Interviewer: The target is a CSD domain-containing protein from Aspergillus.

Target sequence: MPQGVVVFFDPQGYGVISQDSSEQKFPFYGTDIVVGEDEEPSFPHPTTKVQFEVEEQDGQKLAVKIKFIN

Starting antibody Fv, numbered sequentially along each chain: VH: EVQLVESGGGLVQPGGSLRLSCAASGFSLGFDIIHWVRQAPGKGLEWVAATLASRGITTYADSVKGRFTISADTSKNTAYLQMNSLRAEDTAVYYCARGIILDEAAMDYWGQGTLVTVSS VL: DIQMTQSPSSLSASVGDRVTITCRASQSIYDVLAWYQQKPGKAPKLLIYSASTLQSGVPSRFSGSRSGTDFTLTISSLQPEDFATYYCQQTYNGYTFGQGTKVEIK

The two are predicted to dock like this:
Amino acid sequence: MPQGVVVFFDPQGYGVISQDSSEQKFPFYGTDIVVGEDEEPSFPHPTTKVQFEVEEQDGQKLAVKIKFIN
Amino acid sequence: EVQLVESGGGLVQPGGSLRLSCAASGFSLGFDIIHWVRQAPGKGLEWVAATLASRGITTYADSVKGRFTISADTSKNTAYLQMNSLRAEDTAVYYCARGIILDEAAMDYWGQGTLVTVSS
Amino acid sequence: DIQMTQSPSSLSASVGDRVTITCRASQSIYDVLAWYQQKPGKAPKLLIYSASTLQSGVPSRFSGSRSGTDFTLTISSLQPEDFATYYCQQTYNGYTFGQGTKVEIK
């Protein structure tokens, strides 16, 4: 399961994650953040640690199923 | 090659309306951030509006909220700025610009600009 | 709203000079800042994004740096084509530009 950090997140609902091991960057959308049933959504500030999956759409690789860790 | 071409500028009276177009080529407009930025004569840059059409996201500067509407027609690869209730202070060259998410929506390609003059 | 205070508003310099332009954010924007160059009658050109990342095709004499909420654009050796107006822009929350810095020939 890839892990990384949020580099940037616009409050409008899009951002960038940098993968820890590769430093490869992936765009993501706020709607792809997975929140537990009893949890309030947290704002993905820069430096927020995440785990995620990579999905290819229209020739672009996106971070999806994003979970905050720690 | 990435290109943006603005059109639709002109002379309009205060209280009037004008619709600007931004025709994009070399990329699919709906997946990038499309901005409108204006520059009054002899003045600095002022961001006006942005859209990420594939996600239905729109954002406006406070100075234009309620008067301007940004939209896109992805089948024509074109963004629009509908400007209503125009005021003299809206006089400016209007640019459209592209920002890609990976570059934090920084504006890497700009059109040539189209002049809007609001005057009696 | 996040305000970007840019200084100086103008400066005069000679070819070969080291030029430094600063921009201060009214709150933390992390590294989410871009720099642009604009020549009269032309659209702006992106120089730097993420505070220090050089856009493709931009000469290496341009560099950007950050200290807290203070951001700096440096031109290490000014060239004739560098006489222009420079703008910073935050893209962290909204897309606010600084007021601009005009770099003129001395």
């Amino acid at each position: 399961m890839p892990q990384g950090v949020v580099v940037f997140f616009d409050p409008q609902g899009y951002g960038v994650i940098s993968q820890d091991s590769s430093e490869q960057k992936f765009p993501f959308y706020g709607t792809d953040i997975v929140v537990g049933e009893d949890e309030e959504p947290s704002f993905p500030h820069p430096t927020t640690k995440v785990q995620f999956e990579v999905e290819e759409q229209d020739g672009q690789k996106l971070a999806v199923k994003i979970k905050f860790i720690n | 090659e990435v290109q943006l071409v603005e059109s639709g500028g002109g002379l309009v009276q205060p209280g009037g309306s004008l619709r600007l177009s931004c025709a994009a080529s070399g990329f699919s407009l709906g997946f990038d951030i499309i901005h409108w930025v204006r520059q009054a004569p002899g003045k600095g840059l002022e961001w006006v509006a942005a859209t990420l059409a594939s996600r239905g996201i729109t954002t406006y500067a406070d100075s234009v909220k309620g008067r301007f509407t940004i939209s896109a027609d992805t089948s024509k690869n074109t963004a629009y700025l509908q400007m209503n209730s125009l005021r003299a202070e809206d006089t400016a060259v209007y640019y459209c610009a592209r920002g890609i998410i990976l570059d934090e929506a920084a504006m890497d390609y700009w059109g040539q600009g189209t002049l809007v003059t609001v005057s009696s | 709203d996040i305000q970007m205070t840019q200084s100086p508003s103008s400066l005069s310099a000679s070819v070969g000079d080291r030029v430094t332009i600063t921009c201060r954010a009214s709150q933390s924007i992390y590294d989410v800042l871009a720099w642009y160059q604009q020549k009269p009658g032309k659209a702006p050109k992106l120089l730097i994004y993420s505070a220090s990342t050089l856009q493709s095709g931009v000469p290496s004499r341009f560099s950007g740096s950050r200290s807290g909420t203070d951001f700096t654009l440096t031109i290490s050796s000014l060239q004739p084509e560098d006489f222009a107006t420079y703008y910073c822009q935050q893209t962290y929350n909204g897309y606010t530009f600084g007021q601009g810095t005009k770099v003129e020939i001395k």

Designer: Every structure and outcome here comes from computational prediction, with nothing measured in an assay.

Interviewer: VH E104 rests against target F8, and VH A105 against target Y14, both from CDR-H3. If the binder carried VH E104V and A105W, would binding get stronger?

Designer: No, it is predicted to weaken sharply. No reliable pose emerges. Tryptophan may be too large for the alanine's space, but the valine could also contribute.

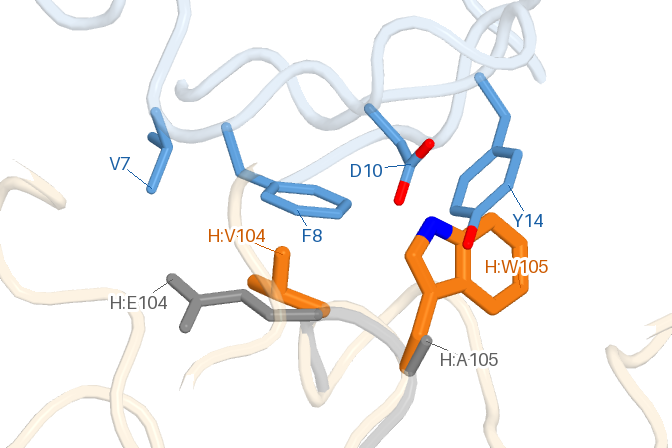
VH E104V and A105W overlaid on the parent's pose near target V7, F8, D10 and Y14, with old side chains gray, new ones orange and target residues blue. Each close-up shows one of several predicted models, with close polar atoms joined by dashes; some don't hold up in repeat predictions, and the text doesn't count them.

Interviewer: VH F31, in CDR-H1, touches target D58, and VH A105 touches target Y14. Is binding gained or reduced with VH F31W and A105S?

Designer: Reduced, by the prediction. The pose is uncertain. Either a larger ring or a hydroxyl beside the target's tyrosine could be unfavorable.

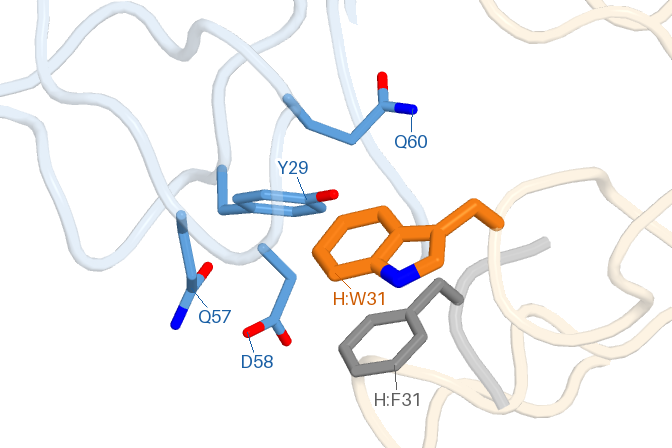
VH F31W with target Y29, Q57, D58 and Q60.

Interviewer: Take VH F31H, at that D58 contact, with VH T59Y in CDR-H2, where threonine packs and hydrogen-bonds with target Q12. Is my colleague right that this variant binds more poorly than the parent?

Designer: No, predicted binding is comparable, and the parent stays. The histidine meets target Q60 instead, the tyrosine touches Q12 without the hydrogen bond, and VH I101 loses target G15. Both positions seem tolerant, unless the effects cancel.

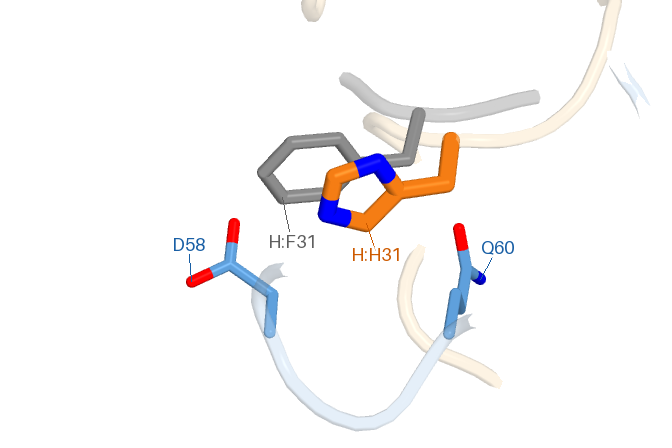
VH F31H with target D58 and Q60.

Interviewer: VH S28 has no steady contact, while VL Y92, in CDR-L3, only grazes target F8 through P11, F43, H45 and P46. Do VH S28D and VL Y92H make the association less stable?

Designer: No, it is predicted to become more stable, and this becomes the parent. The histidine settles against target P46, the aspartate makes no lasting contact, and VH A105 eases off target Y14. The smaller ring may fit the proline better, though neither edit is tested alone.

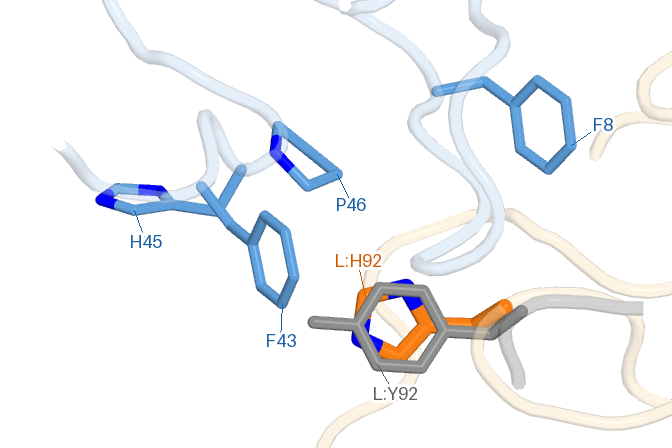
VL Y92H with target F8, F43, H45 and P46.

Interviewer: VH I33 lies against target Y14, and VL Y30, in CDR-L1, against target P46. Can I order VH I33R with VL Y30W without worrying about losing binding?

Designer: No, expect a steep drop. The model finds no convincing placement. Arginine brings charge to a hydrophobic contact and tryptophan adds bulk beside the proline, and either might be disruptive.

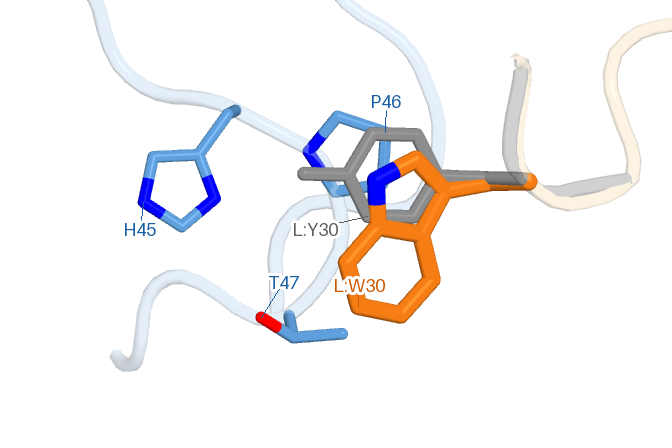
VL Y30W overlaid on the parent's pose near target H45, P46 and T47.

Interviewer: VL V32 sits against target F8. What is the net effect of VL V32T plus VH I33M at the Y14 contact?

Designer: A large predicted loss, with no dependable pose. Though both edits look mild, methionine gives up isoleucine's branched shape and threonine swaps a methyl for a hydroxyl. I can't separate their effects.

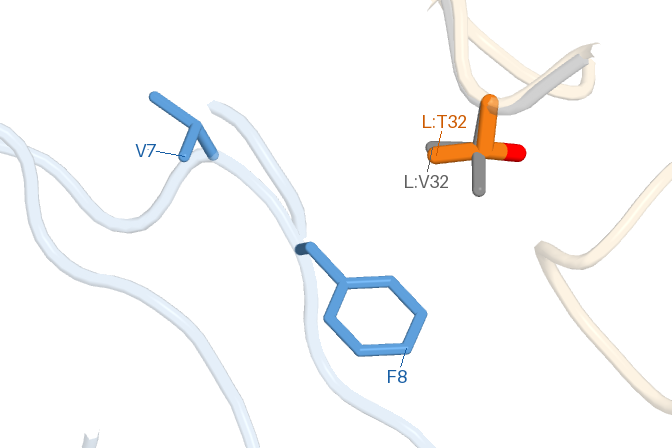
VL V32T overlaid on the parent's pose near target V7 and F8.

Interviewer: VH D103, in CDR-H3, makes no consistent contact with the target. Would VH D103K strengthen binding?

Designer: Yes, it is predicted to, and the lysine carries forward. It makes no steady contact either, and VH I101 loses target G15, so contacts don't explain the gain. Reversing the charge might suit an acidic target or alter the loop's shape.

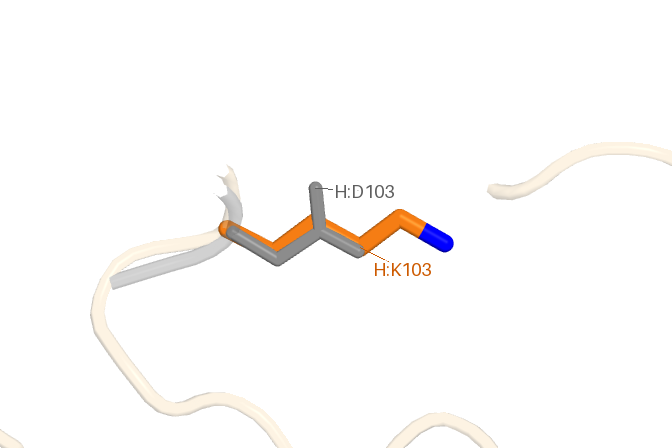
VH D103K, with no target residue near enough to draw.

Interviewer: Now VH K103N replaces that noncontacting lysine, and VL V32D replaces the valine against target F8. Is binding gained or reduced?

Designer: Greatly reduced, in the model. The pose is unresolved. A carboxylate beside phenylalanine could be costly to bury, and the variant also gives up the helpful lysine.

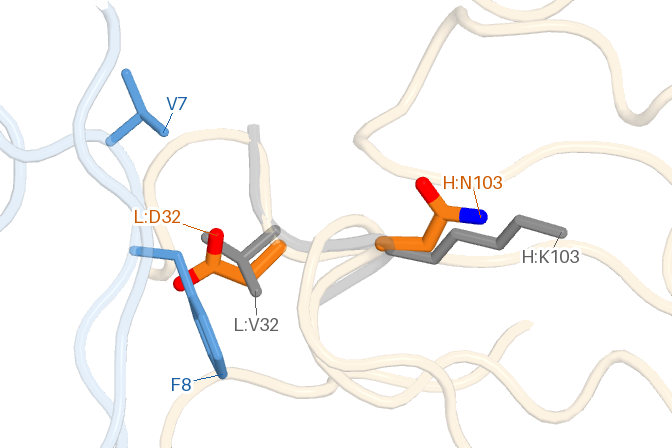
VL V32D and VH K103N overlaid on the parent's pose near target V7 and F8.

Interviewer: VH L102 nestles against target V16, K25, F26 and P27. My colleague thinks VH L102F binds more poorly than the parent. Is that true?

Designer: The prediction agrees, by a wide margin. This edit alone leaves no trustworthy pose. That patch of target strands probably accommodates leucine more readily than a bigger, rigid ring.

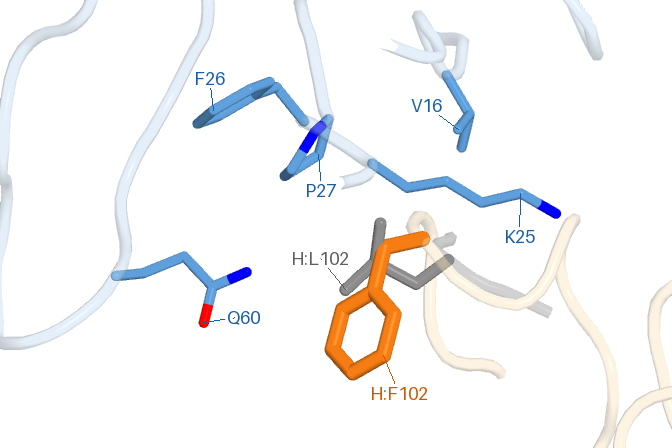
VH L102F with target V16, K25, F26, P27 and Q60.

Interviewer: Does VL V32H, replacing the valine on target F8, make the association less stable?

Designer: No, computed stability is about the same, so valine stays. Histidine keeps the F8 contact and adds a hydrogen bond to the backbone of target V7. A polar group can fit here, though the cost of shedding water may offset its bond.

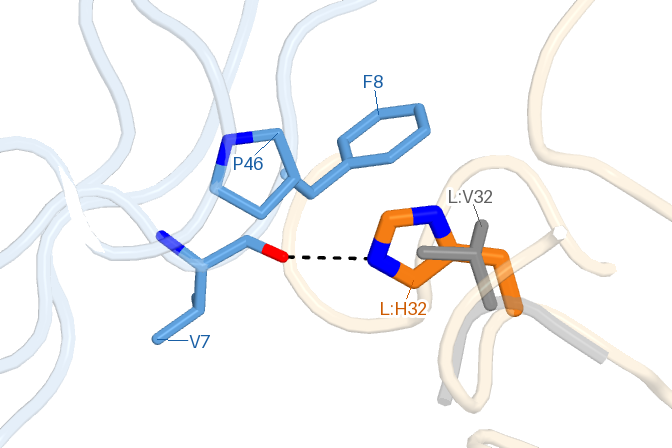
VL V32H with target V7, F8 and P46.

Interviewer: VL Y30 leans on target P46. Can I order VL Y30V without risking binding?

Designer: No, predicted binding falls heavily. Valine still touches P46, and VH E104 even gains a salt bridge with target K25. Tyrosine's broad face probably covers the proline in a way valine cannot.

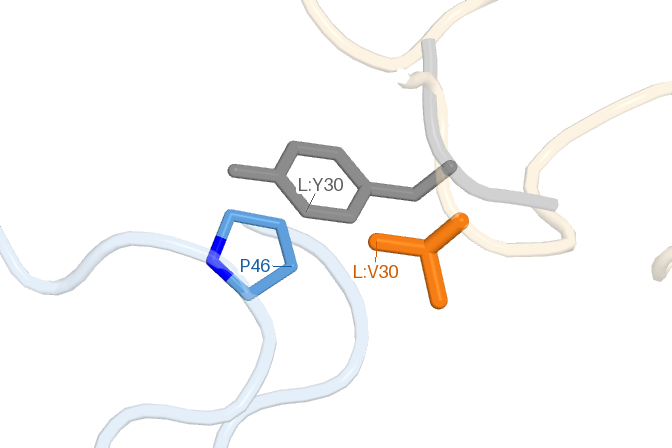
VL Y30V with target P46.

Interviewer: What is the net effect of VH L102I, on the target's V16 and K25 to P27 patch, with VL Y30I at the P46 contact?

Designer: A large net loss is predicted. VH I102 misses V16, and VL I30 shifts to target V7 and T47. VH I57 gains target G13 and Y14, and VH T59 bonds to target D10, but VL V32 loses target F8 and VL Y95 loses its hydrogen bond to Y14. The changed shapes seem to shift the whole interface.

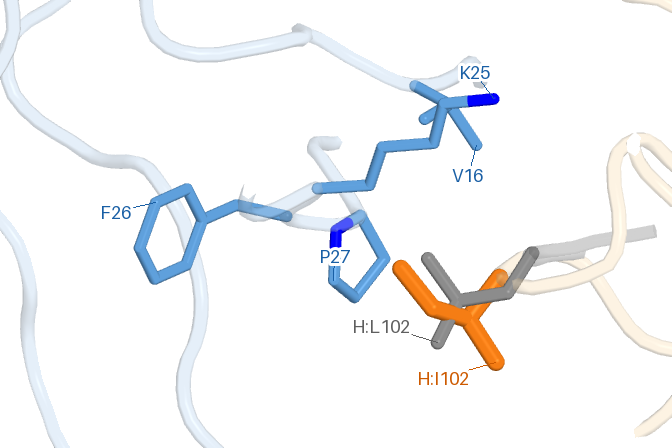
VH L102I with target V16, K25, F26 and P27.

Interviewer: VH R55, in CDR-H2, lies along target Y29 and hydrogen-bonds to target T31, while VH E104 touches target F8. Would VH R55T with E104M bind more strongly?

Designer: No, it is expected to bind far more weakly. Methionine touches target V7 as well as F8, but threonine makes no lasting contact. Losing arginine's reach is a plausible cause, though the methionine may share responsibility.

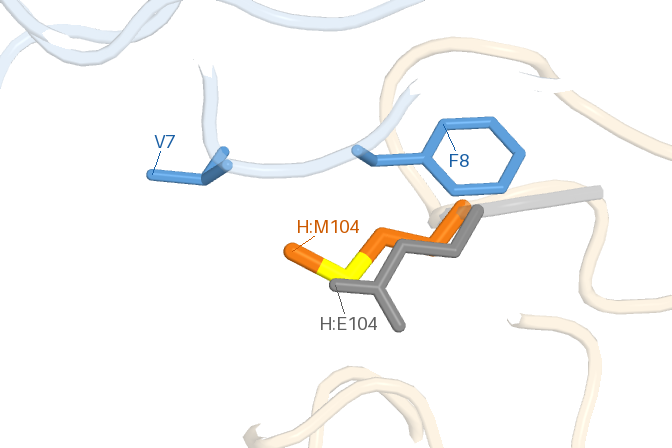
VH E104M with target V7 and F8.

Interviewer: VH T59 touches target Q12, and VL V32 touches target F8. Is binding gained or reduced with VH T59S and VL V32N?

Designer: Gained, with a large predicted improvement, making this the parent. Serine keeps Q12, while asparagine trades the F8 packing for a hydrogen bond to the backbone of target V7. VH I57 adds target Y14, and VL Y30 adds target T47. Histidine made a bond there without benefit, so asparagine's compactness may matter, or the serine may let the binder sit closer.

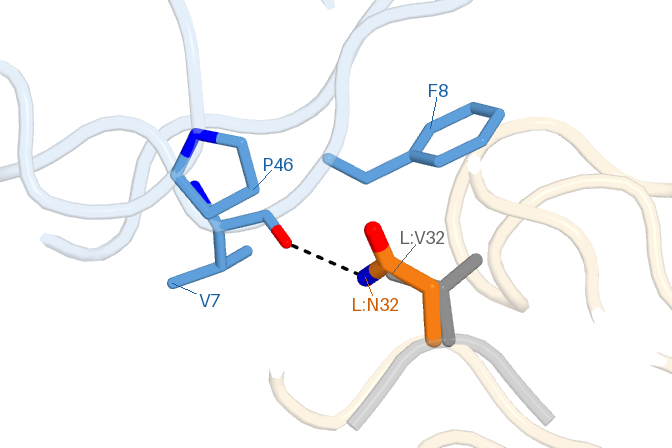
VL V32N with target V7, F8 and P46.

Interviewer: VH A105 now just brushes target F8 and Y14, and VL Y30 covers target P46 and T47. Does VH A105K with VL Y30M bind more poorly, as my colleague thinks?

Designer: Yes, much more poorly by the prediction. No clear pose forms. Lysine may crowd the two target rings, and methionine removes a tyrosine that already appears important.

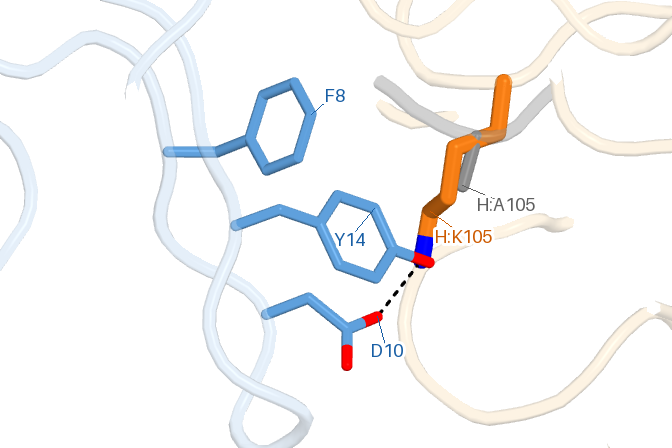
VH A105K overlaid on the parent's pose near target F8, D10 and Y14.

Interviewer: Does VH I33L, at target Y14, with VL Y30S, at target P46 and T47, make the association less stable?

Designer: Yes, far less stable in the model. Leucine keeps Y14 and serine keeps P46, but the T47 contact goes, as does the bond from VL N32 to target V7. The tyrosine may help hold CDR-L1 in position, though leucine's part is unknown.

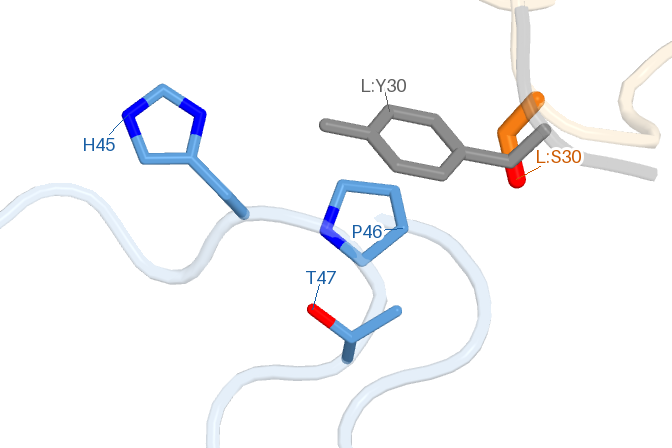
VL Y30S with target H45, P46 and T47.

Interviewer: VH F31 now only skims target D58, and VH I33 presses on target Y14. Can I safely order VH F31L with I33F?

Designer: No, expect a major drop. Leucine skims target D58 and Q60, phenylalanine keeps Y14, and VL N93 picks up target P11. However, VH L52 loses Y14, VH R55 loses its bond to target T31, and VL Y30 loses target T47. The new ring may displace its neighbors.

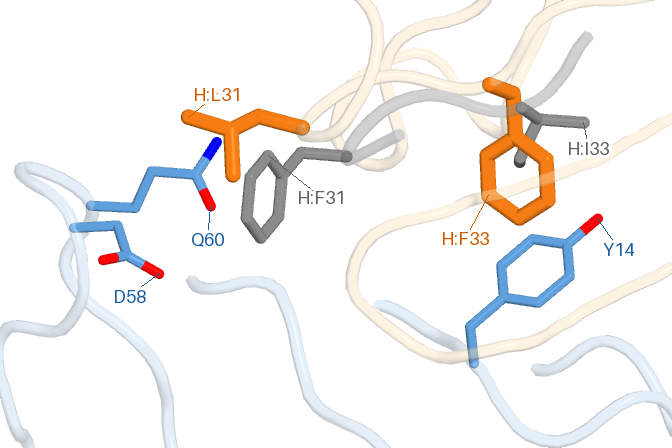
VH I33F and F31L with target Y14, D58 and Q60.

Interviewer: VH R55 engages target Y29 and T31, and VL Y30 engages target P46 and T47. What is the net effect of VH R55Y with VL Y30M?

Designer: A large predicted loss, without a credible pose. Tyrosine may not reproduce arginine's flexible reach, and methionine lacks an aromatic face, so either could be responsible.

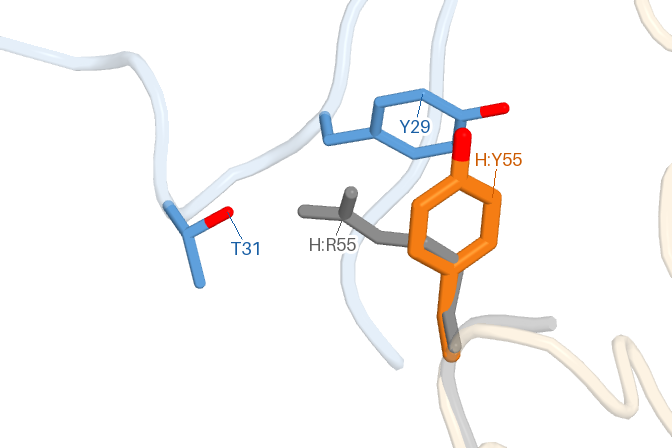
VH R55Y overlaid on the parent's pose near target Y29 and T31.

Interviewer: Which design is best overall?

Designer: The one carrying VH S28D, T59S and D103K with VL V32N and Y92H. It has a confidently modelled interface and is predicted to bind far better than the start.

Final sequence: VH: EVQLVESGGGLVQPGGSLRLSCAASGFDLGFDIIHWVRQAPGKGLEWVAATLASRGITSYADSVKGRFTISADTSKNTAYLQMNSLRAEDTAVYYCARGIILKEAAMDYWGQGTLVTVSS VL: DIQMTQSPSSLSASVGDRVTITCRASQSIYDNLAWYQQKPGKAPKLLIYSASTLQSGVPSRFSGSRSGTDFTLTISSLQPEDFATYYCQQTHNGYTFGQGTKVEIK

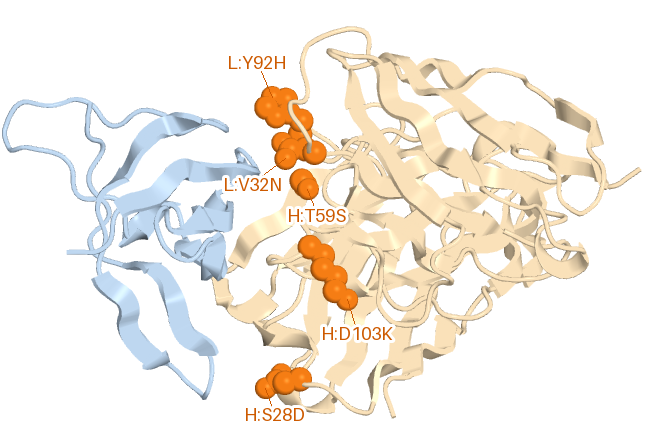
The final complex, with the target pale blue, the binder pale orange and side chains that differ from the start as orange spheres.

Interviewer: What does this target want from a binder?

Designer: The predictions favor aliphatic side chains around its exposed aromatics. VH I33, L52, I57 and I101 surround target Y14, with I101 also reaching P27 and Y29, while VH L102 covers V16 and K25 to P27. They also favor rings at VL Y30 and H92 against target P46.

Polar contacts complete the modelled interface: VH R55 to target T31, VL Y95 to D10 and Y14, and a compact, neutral VL N32 to the V7 backbone. VH S59 sits by target Q12, VH E104 rests on F8, and lysine is preferred to aspartate at VH 103.

The clearest things to avoid are phenylalanine at VH 102 and valine at VL 30, and every other replacement of that tyrosine also accompanies a predicted loss. So do the replacements at VH I33, R55, E104 and A105, and threonine or aspartate at VL 32, though that evidence comes only from paired edits.